# A minibinder against the helical face and loops of a GAF domain

The site on this GAF domain-containing protein from Eubacteriales poses a problem of mixed chemistry. Its helical face sets valine, leucine and isoleucine beside serine and threonine, while the neighbouring loops carry lysines and glutamates. A binder has to cover the nonpolar surface while accommodating the polar groups around it. All structures and binding outcomes here are computed, and none has been measured.

Target sequence: MKVPKIFRMQIQNALTEQVVQGQGLKEVVNTLSNVLQLTVLLEDRFFQPLYFAKPLAGSEHDEDFIMPSLSQEFWLNGPGRTYYREMTHKKKSIKLPVLKDVPSQYPRLVAPIVVEEEIFGYLTVGCIRDGLESFEIAAITHATTICSVEFLKQLIALKAENSVKGDLIRDLLSG

Starting binder, a 64-residue minibinder: MSPEEIYRQNVEAVIAAFIVLYGAKNNLFDYEDSEDGDNPVIIKMLEDEKAEAKRRYYEAKALL

Backbone model:
Amino acid sequence: MKVPKIFRMQIQNALTEQVVQGQGLKEVVNTLSNVLQLTVLLEDRFFQPLYFAKPLAGSEHDEDFIMPSLSQEFWLNGPGRTYYREMTHKKKSIKLPVLKDVPSQYPRLVAPIVVEEEIFGYLTVGCIRDGLESFEIAAITHATTICSVEFLKQLIALKAENSVKGDLIRDLLSG
Amino acid sequence: MSPEEIYRQNVEAVIAAFIVLYGAKNNLFDYEDSEDGDNPVIIKMLEDEKAEAKRRYYEAKALL
């Protein structure tokens, strides 16, 4: 489905608004899935699933259309290794094709979520056609940026919490 | 202004600087990935913008 430019801007603004209001990663994943009408998966840095969404409408991608989370072993030591190396070296999205040894019915676009040159997670979109249109890629790029901001917020909060714990340990050791 | 308000303002500044840096990285990558993305004057300009955005990000982060 083609989406007008004004509608794309409104969607990007809604995704940004969710981050400002603290709606979180789950709402980004759900919104992206509904806008694109594609399956969306968010994984942590160890490829463990965090959130999964599929479109609310569309029985045309019936019960056999599943985009399973692939294991860390698949990416590090298995058939995904070459794609993983390219993605992590360039810090850019890669297209994972359908592979013979993996139960996957569609190609995937996998976008790394990068904060300070480190990957904190992966945003994956199922590609049920030959490629994605420019507005779909722009929406995925914007969602990836929003996810990066959410992980940055978590990193800042964790650093503040650890600073408090460190002060407590120093006080105990001084005392 | 309270210490909590100052910290919140500093966090917001870090986030704003991060978004600018992310955009500068994408601008350089998109130019170099384009069909005519080999003009050294343009590459230098985009590299300088990325370097400045990176400097500002870490300066903002140091105030936390």
């Amino acid at each position: 489905m083609k989406v007008p430019k004004i509608f794309r801007m409104q969607i990007q603004n809604a995704l940004t608004e969710q981050v400002v209001q603290g709606q979180g990663l789950k709402e980004v994943v759900n919104t992206l899935s509904n806008v694109l009408q594609l399956t969306v998966l968010l994984e942590d840095r160890f490829f463990q699933p965090l959130y999964f969404a599929k479109p609310l409408a569309g029985s045309e991608h019936d019960e056999d259309f599943i985009m399973p989370s692939l294991s860390q072993e698949f990416w590090l030591n298995g058939p995904g290794r070459t794609y993983y190396r390219e993605m992590t070296h360039k810090k850019k999205s890669i297209k994972l094709p359908v592979l013979k040894d993996v139960p996957s019915q569609y190609p995937r676009l996998v976008a790394p979520i990068v904060v300070e040159e480190e990957i904190f997670g992966y945003l994956t979109v199922g590609c049920i056609r030959d490629g994605l249109e420019s507005f779909e890629i722009a929406a995925i790029t914007h969602a990836t940026t929003i996810c990066s901001v959410e992980f940055l917020k978590q990193l800042i909060a964790l650093k503040a919490e650890n600073s408090v714990k460190g002060d407590l340990i120093r006080d105990l050791l001084s005392g | 202004m309270s210490p909590e308000e100052i910290y919140r303002q500093n966090v917001e500044a870090v986030i704003a600087a991060f978004i600018v840096l992310y955009g500068a990285k994408n601008n350089l990558f998109d130019y170099e990935d384009s069909e005519d993305g080999d003009n050294p004057v343009i590459i230098k300009m985009l590299e300088d913008e990325k370097a400045e955005a990176k400097r500002r990000y870490y300066e903002a982060k140091a105030l936390l």

The binder's first helix lays V11, I15, F18, I19 and Y22 along the target helix spanning T145 to I156. Its second helix presents Y57 and K61 to target E116, and its terminal L64 rests on target I156. Each candidate makes one edit to the working design, the best sequence so far, and is compared with it.

## The nonpolar face

If the binder is given F18H, it is predicted to bind far better. Binder F18 sits against target V115, S148, V149 and L152. Histidine retains the packing on V115 and L152 and donates or accepts a hydrogen bond at S148. The likely advantage is a ring that still covers nonpolar surface while pairing with a hydroxyl, which phenylalanine cannot hydrogen-bond in this way. Binder K61 also comes near the like-charged target K159. H18 is carried forward.

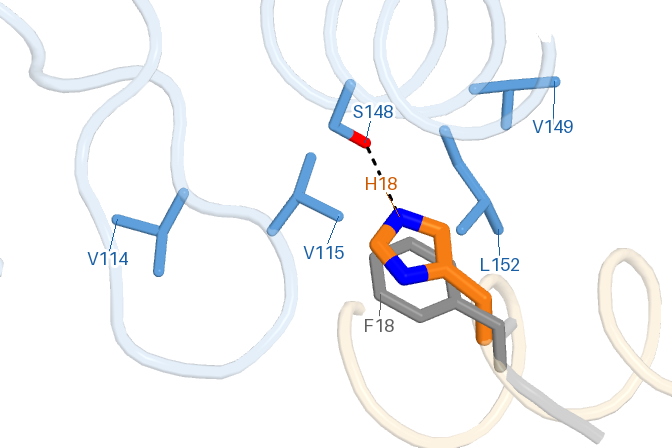
F18H beside target V115, S148, V149 and L152, with the old side chain gray, the new one orange and target residues blue. Here and below, any dashes link polar atoms that lie close in one sampled model; the description keeps to bonds found in a majority of the models.

The candidate carrying L64R falls far below the working design in predicted binding. Leucine at the binder's tip lies against target I156, whereas the arginine variant has no reliable modelled placement. A charged group is plausibly a poor substitute at this nonpolar contact, and L64 stays.

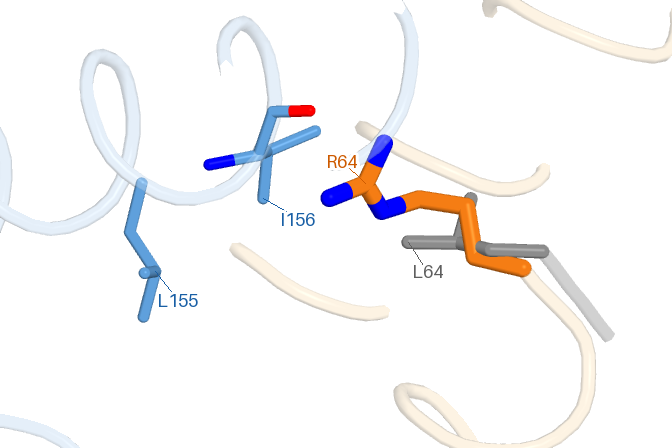
L64R, overlaid on the earlier design's pose, near target L155 and I156.

For I19G, the prediction is a large setback. Binder I19 covers target V149, and with glycine the complex cannot be modelled with confidence. Glycine removes that side chain and favors helices poorly, so either packing or helix stability could be responsible.

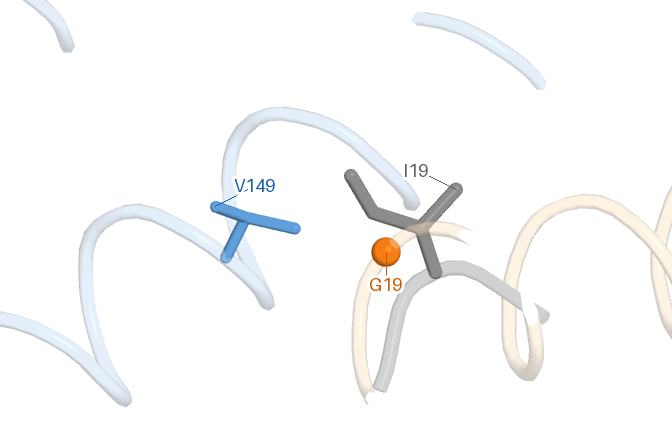
I19G opposite target V149.

## The flanks of the helical contact

With E32D, the binder is expected to grip the target about as well as before. Neither acid, at this position late in the binder's first helix, holds a lasting target contact, so shortening the side chain probably has little to disturb. The edit is not kept.

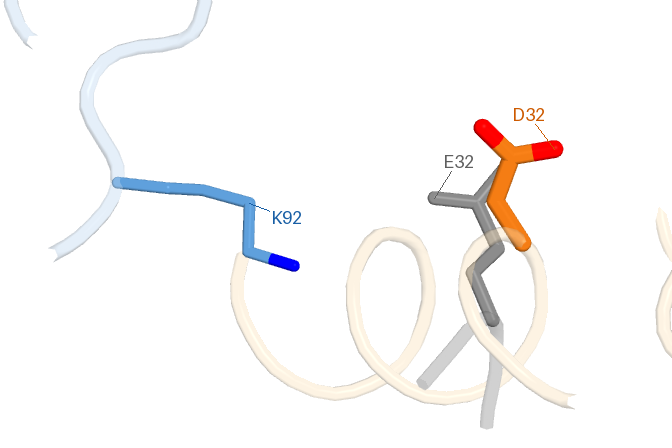
E32D with target K92.

Given V11I, the binder will likely bind no differently. Both branched side chains in the first helix meet target I156. The extra carbon brings no new partner, and V11 remains.

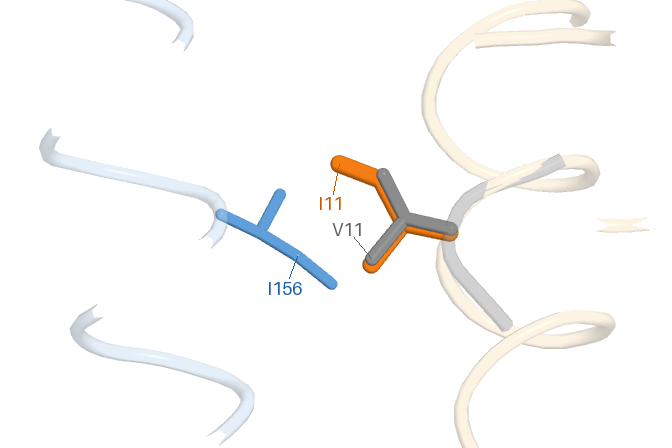
V11I beside target I156.

The L64G candidate underperforms the working design by a wide margin in the model. Glycine gives up the binder's terminal contact with target I156 and forms no stable replacement. Together with the arginine result, this suggests that the leucine's nonpolar packing matters, even at the end of the chain.

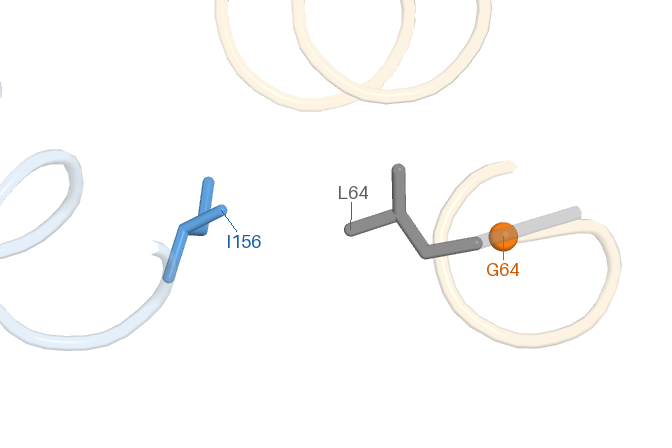
L64G near target I156.

V14L amounts to a neutral change in computed binding. Valine in the binder's first helix only grazes target L152 and I156, while the longer leucine settles against I156. Binder V11 and L64 already cover that residue, which may explain why further contact adds little. V14 is retained.

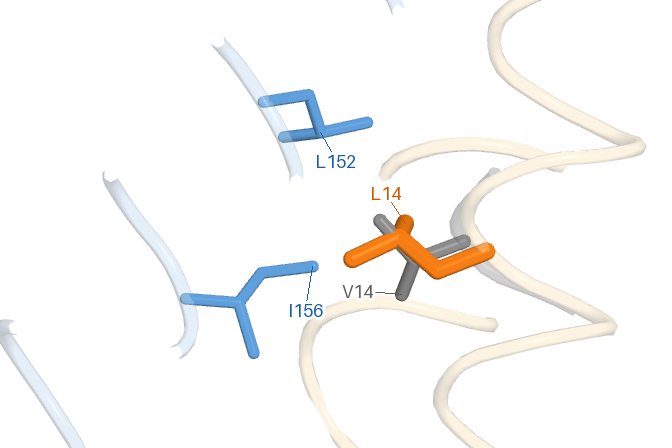
V14L with target L152 and I156.

With E32P, the predicted grip is about the same. Binder position 32 still has no persistent partner, although nearby binder D30 gains a salt bridge to target K92. Proline usually disrupts helices, so its tolerance suggests that the interface depends little on regular structure here. It is not adopted.

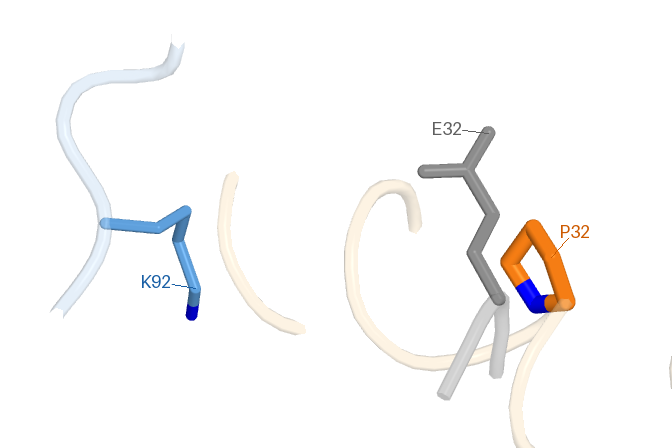
E32P with target K92.

If the binder takes Y7D, its binding is expected to be essentially unchanged. Tyrosine near the start of the first helix brushes target I156 and A160; aspartate instead lies against target K165 and forms a salt bridge. An exposed ion pair competes with water, which may account for the lack of benefit. Y7 stays.

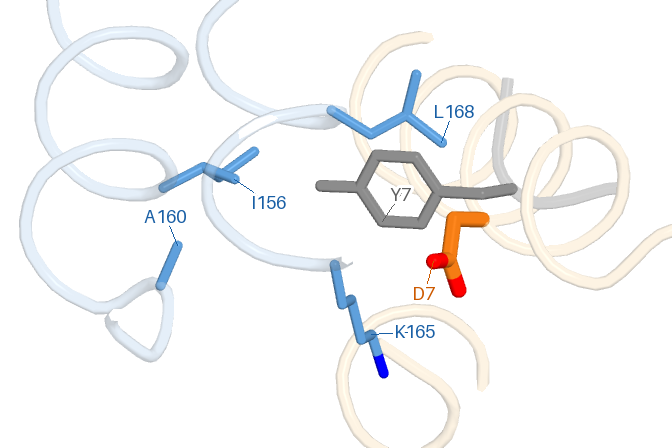
Y7D with target I156, A160, K165 and L168.

Carrying I19P, the binder underperforms the working design in predicted binding. Proline makes only glancing contact with target T145 and V149, where isoleucine sits firmly on V149. Elsewhere, packing on target S148 passes from binder Y22 to H18, and binder D30 pairs with target K92. Like glycine, proline both reduces coverage of V149 and suits a helix poorly, so the two explanations remain entangled.

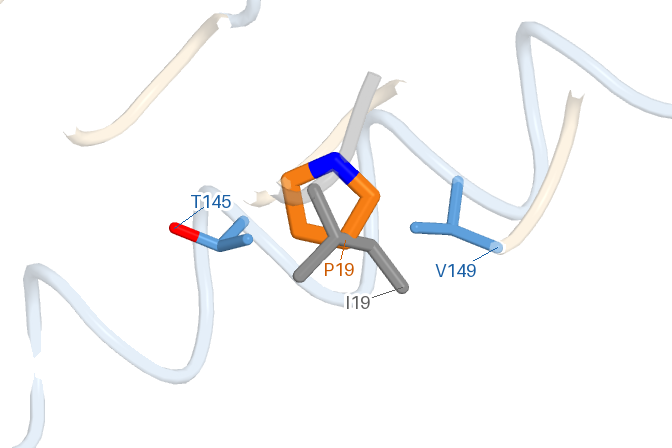
I19P opposite target T145 and V149.

The computed result for E32Y is neutral, and E32 remains. Tyrosine, like glutamate, finds no consistent partner on the target. Since an acid, a proline and an aromatic all behave alike, binder position 32 appears to lie outside the functional interface.

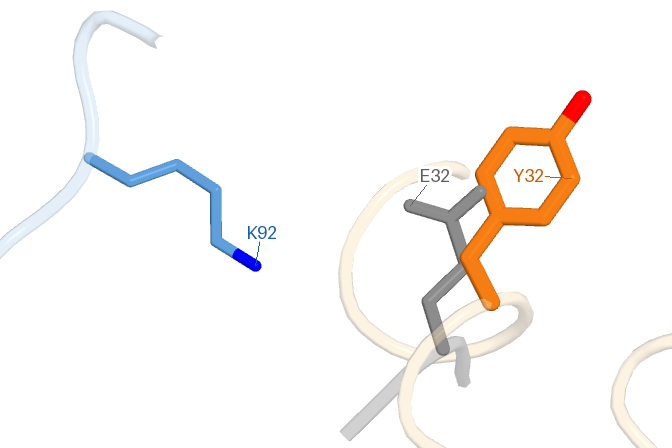
E32Y with target K92.

## The charged loops

With K25R, the binder is predicted to grip the target far better. Lysine in the binder's first helix forms a salt bridge with target E117; arginine instead hydrogen-bonds to the backbone of target K91. The charge is unchanged, so the gain plausibly comes from the reach and geometry of the guanidinium group, which suits a backbone carbonyl. R25 joins H18 in the working design.

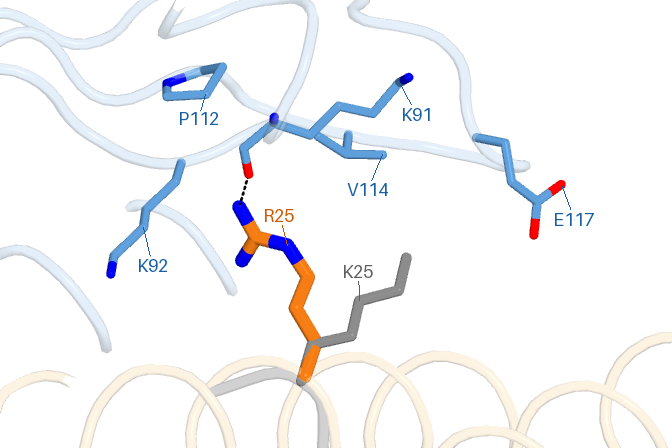
K25R among target K91, K92, P112, V114 and E117.

Given K61Q, the binder will likely bind about equally well. Lysine in the binder's second helix lies against target E116 and forms a salt bridge with it, but also sits close to target K159. Glutamine only skims both, while binder V14 gains contact with target I156. Losing an attraction and a repulsion together may roughly balance. K61 is retained.

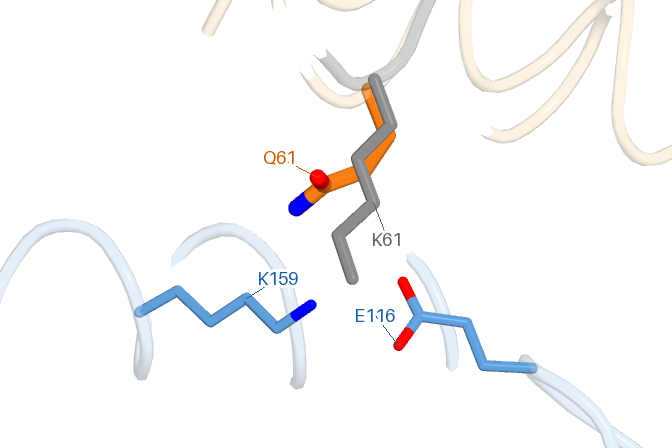
K61Q near target E116 and K159.

The R25L candidate trails the working design by far in modelled binding, and no dependable arrangement of the complex emerges. Leucine can neither donate arginine's hydrogen bond to the target K91 backbone nor form lysine's earlier salt bridge. Binder position 25 thus seems to need a long, basic hydrogen-bond donor.

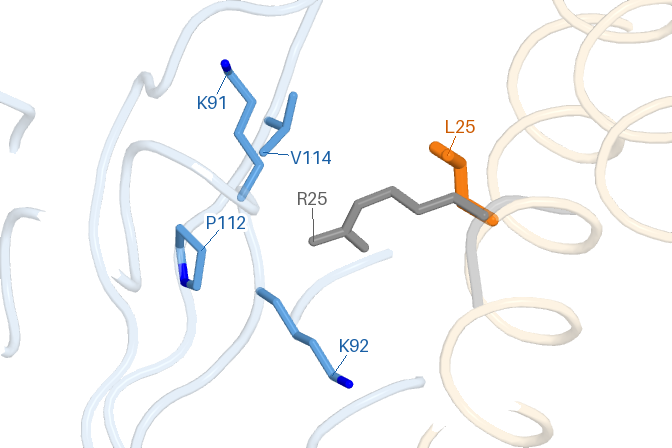
R25L, overlaid on the earlier design's pose, near target K91, K92, P112 and V114.

For D33Y, the prediction is no appreciable change. Binder D33, late in the first helix, forms a salt bridge with target K92, whereas tyrosine rests on target K95, L132 and I137. Binder Y22 gains a hydrogen bond to the target P112 backbone and contact with T144, binder R25 meets target V114, and binder F29 leaves target K92. These gains and losses may offset each other, and D33 stays.

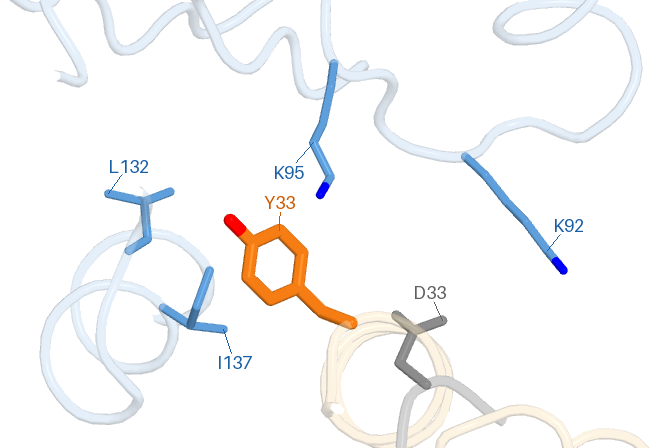
D33Y with target K92, K95, L132 and I137.

With K61L, the binder is expected to grip far worse. Leucine loses the salt bridge and scarcely reaches target E116 or K159. Binder V14 gains contact with target L152, and binder N26 loses contact with target T141. Glutamine gives up the same salt bridge without penalty, so that loss alone is insufficient as an explanation. A nonpolar group may be unwelcome between charged neighbours, though the contacts do not settle the matter.

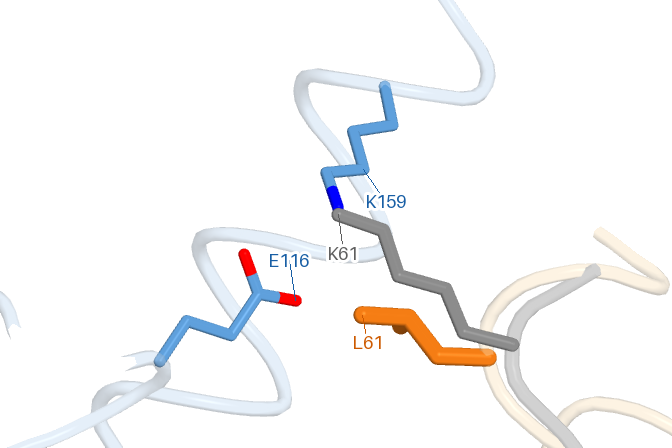
K61L near target E116 and K159.

## The assembled interface

The best design overall carries F18H and K25R. It is predicted to bind far better than the starting binder, and its interface is modelled with confidence.

Final binder: MSPEEIYRQNVEAVIAAHIVLYGARNNLFDYEDSEDGDNPVIIKMLEDEKAEAKRRYYEAKALL

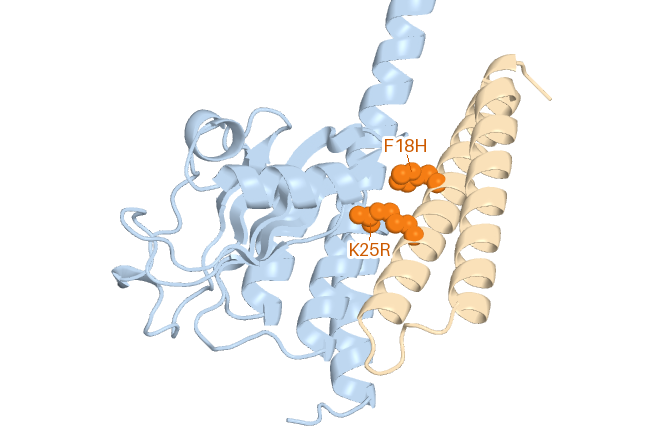
The final complex, with the target pale blue, the binder pale orange and side chains that differ from the start as orange spheres.

Along the target helix, the predictions favor nonpolar side chains with one well-placed polar ring. Binder I19 covers target V149, L64 covers I156, and valine or isoleucine at position 11 serves equally. Histidine at binder position 18 packs among target V115, V149 and L152 while hydrogen-bonding to S148. Binder I15 on target K153 and Y22 on target V114, T145 and S148 complete this surface, although neither is tested by an edit.

At the loops, the predictions favor arginine at binder position 25, reaching the target K91 backbone, and a polar residue, lysine or glutamine, at position 61 near target E116. Binder Y57 also engages target E116, and K54 and Y58 engage E117, all untested. Binder positions 7, 14, 32 and 33 accept the substitutions tried without benefit, so an added contact need not improve predicted binding. The changes to avoid, by these predictions, are glycine or proline at 19, glycine or arginine at 64, and leucine at 25 or 61.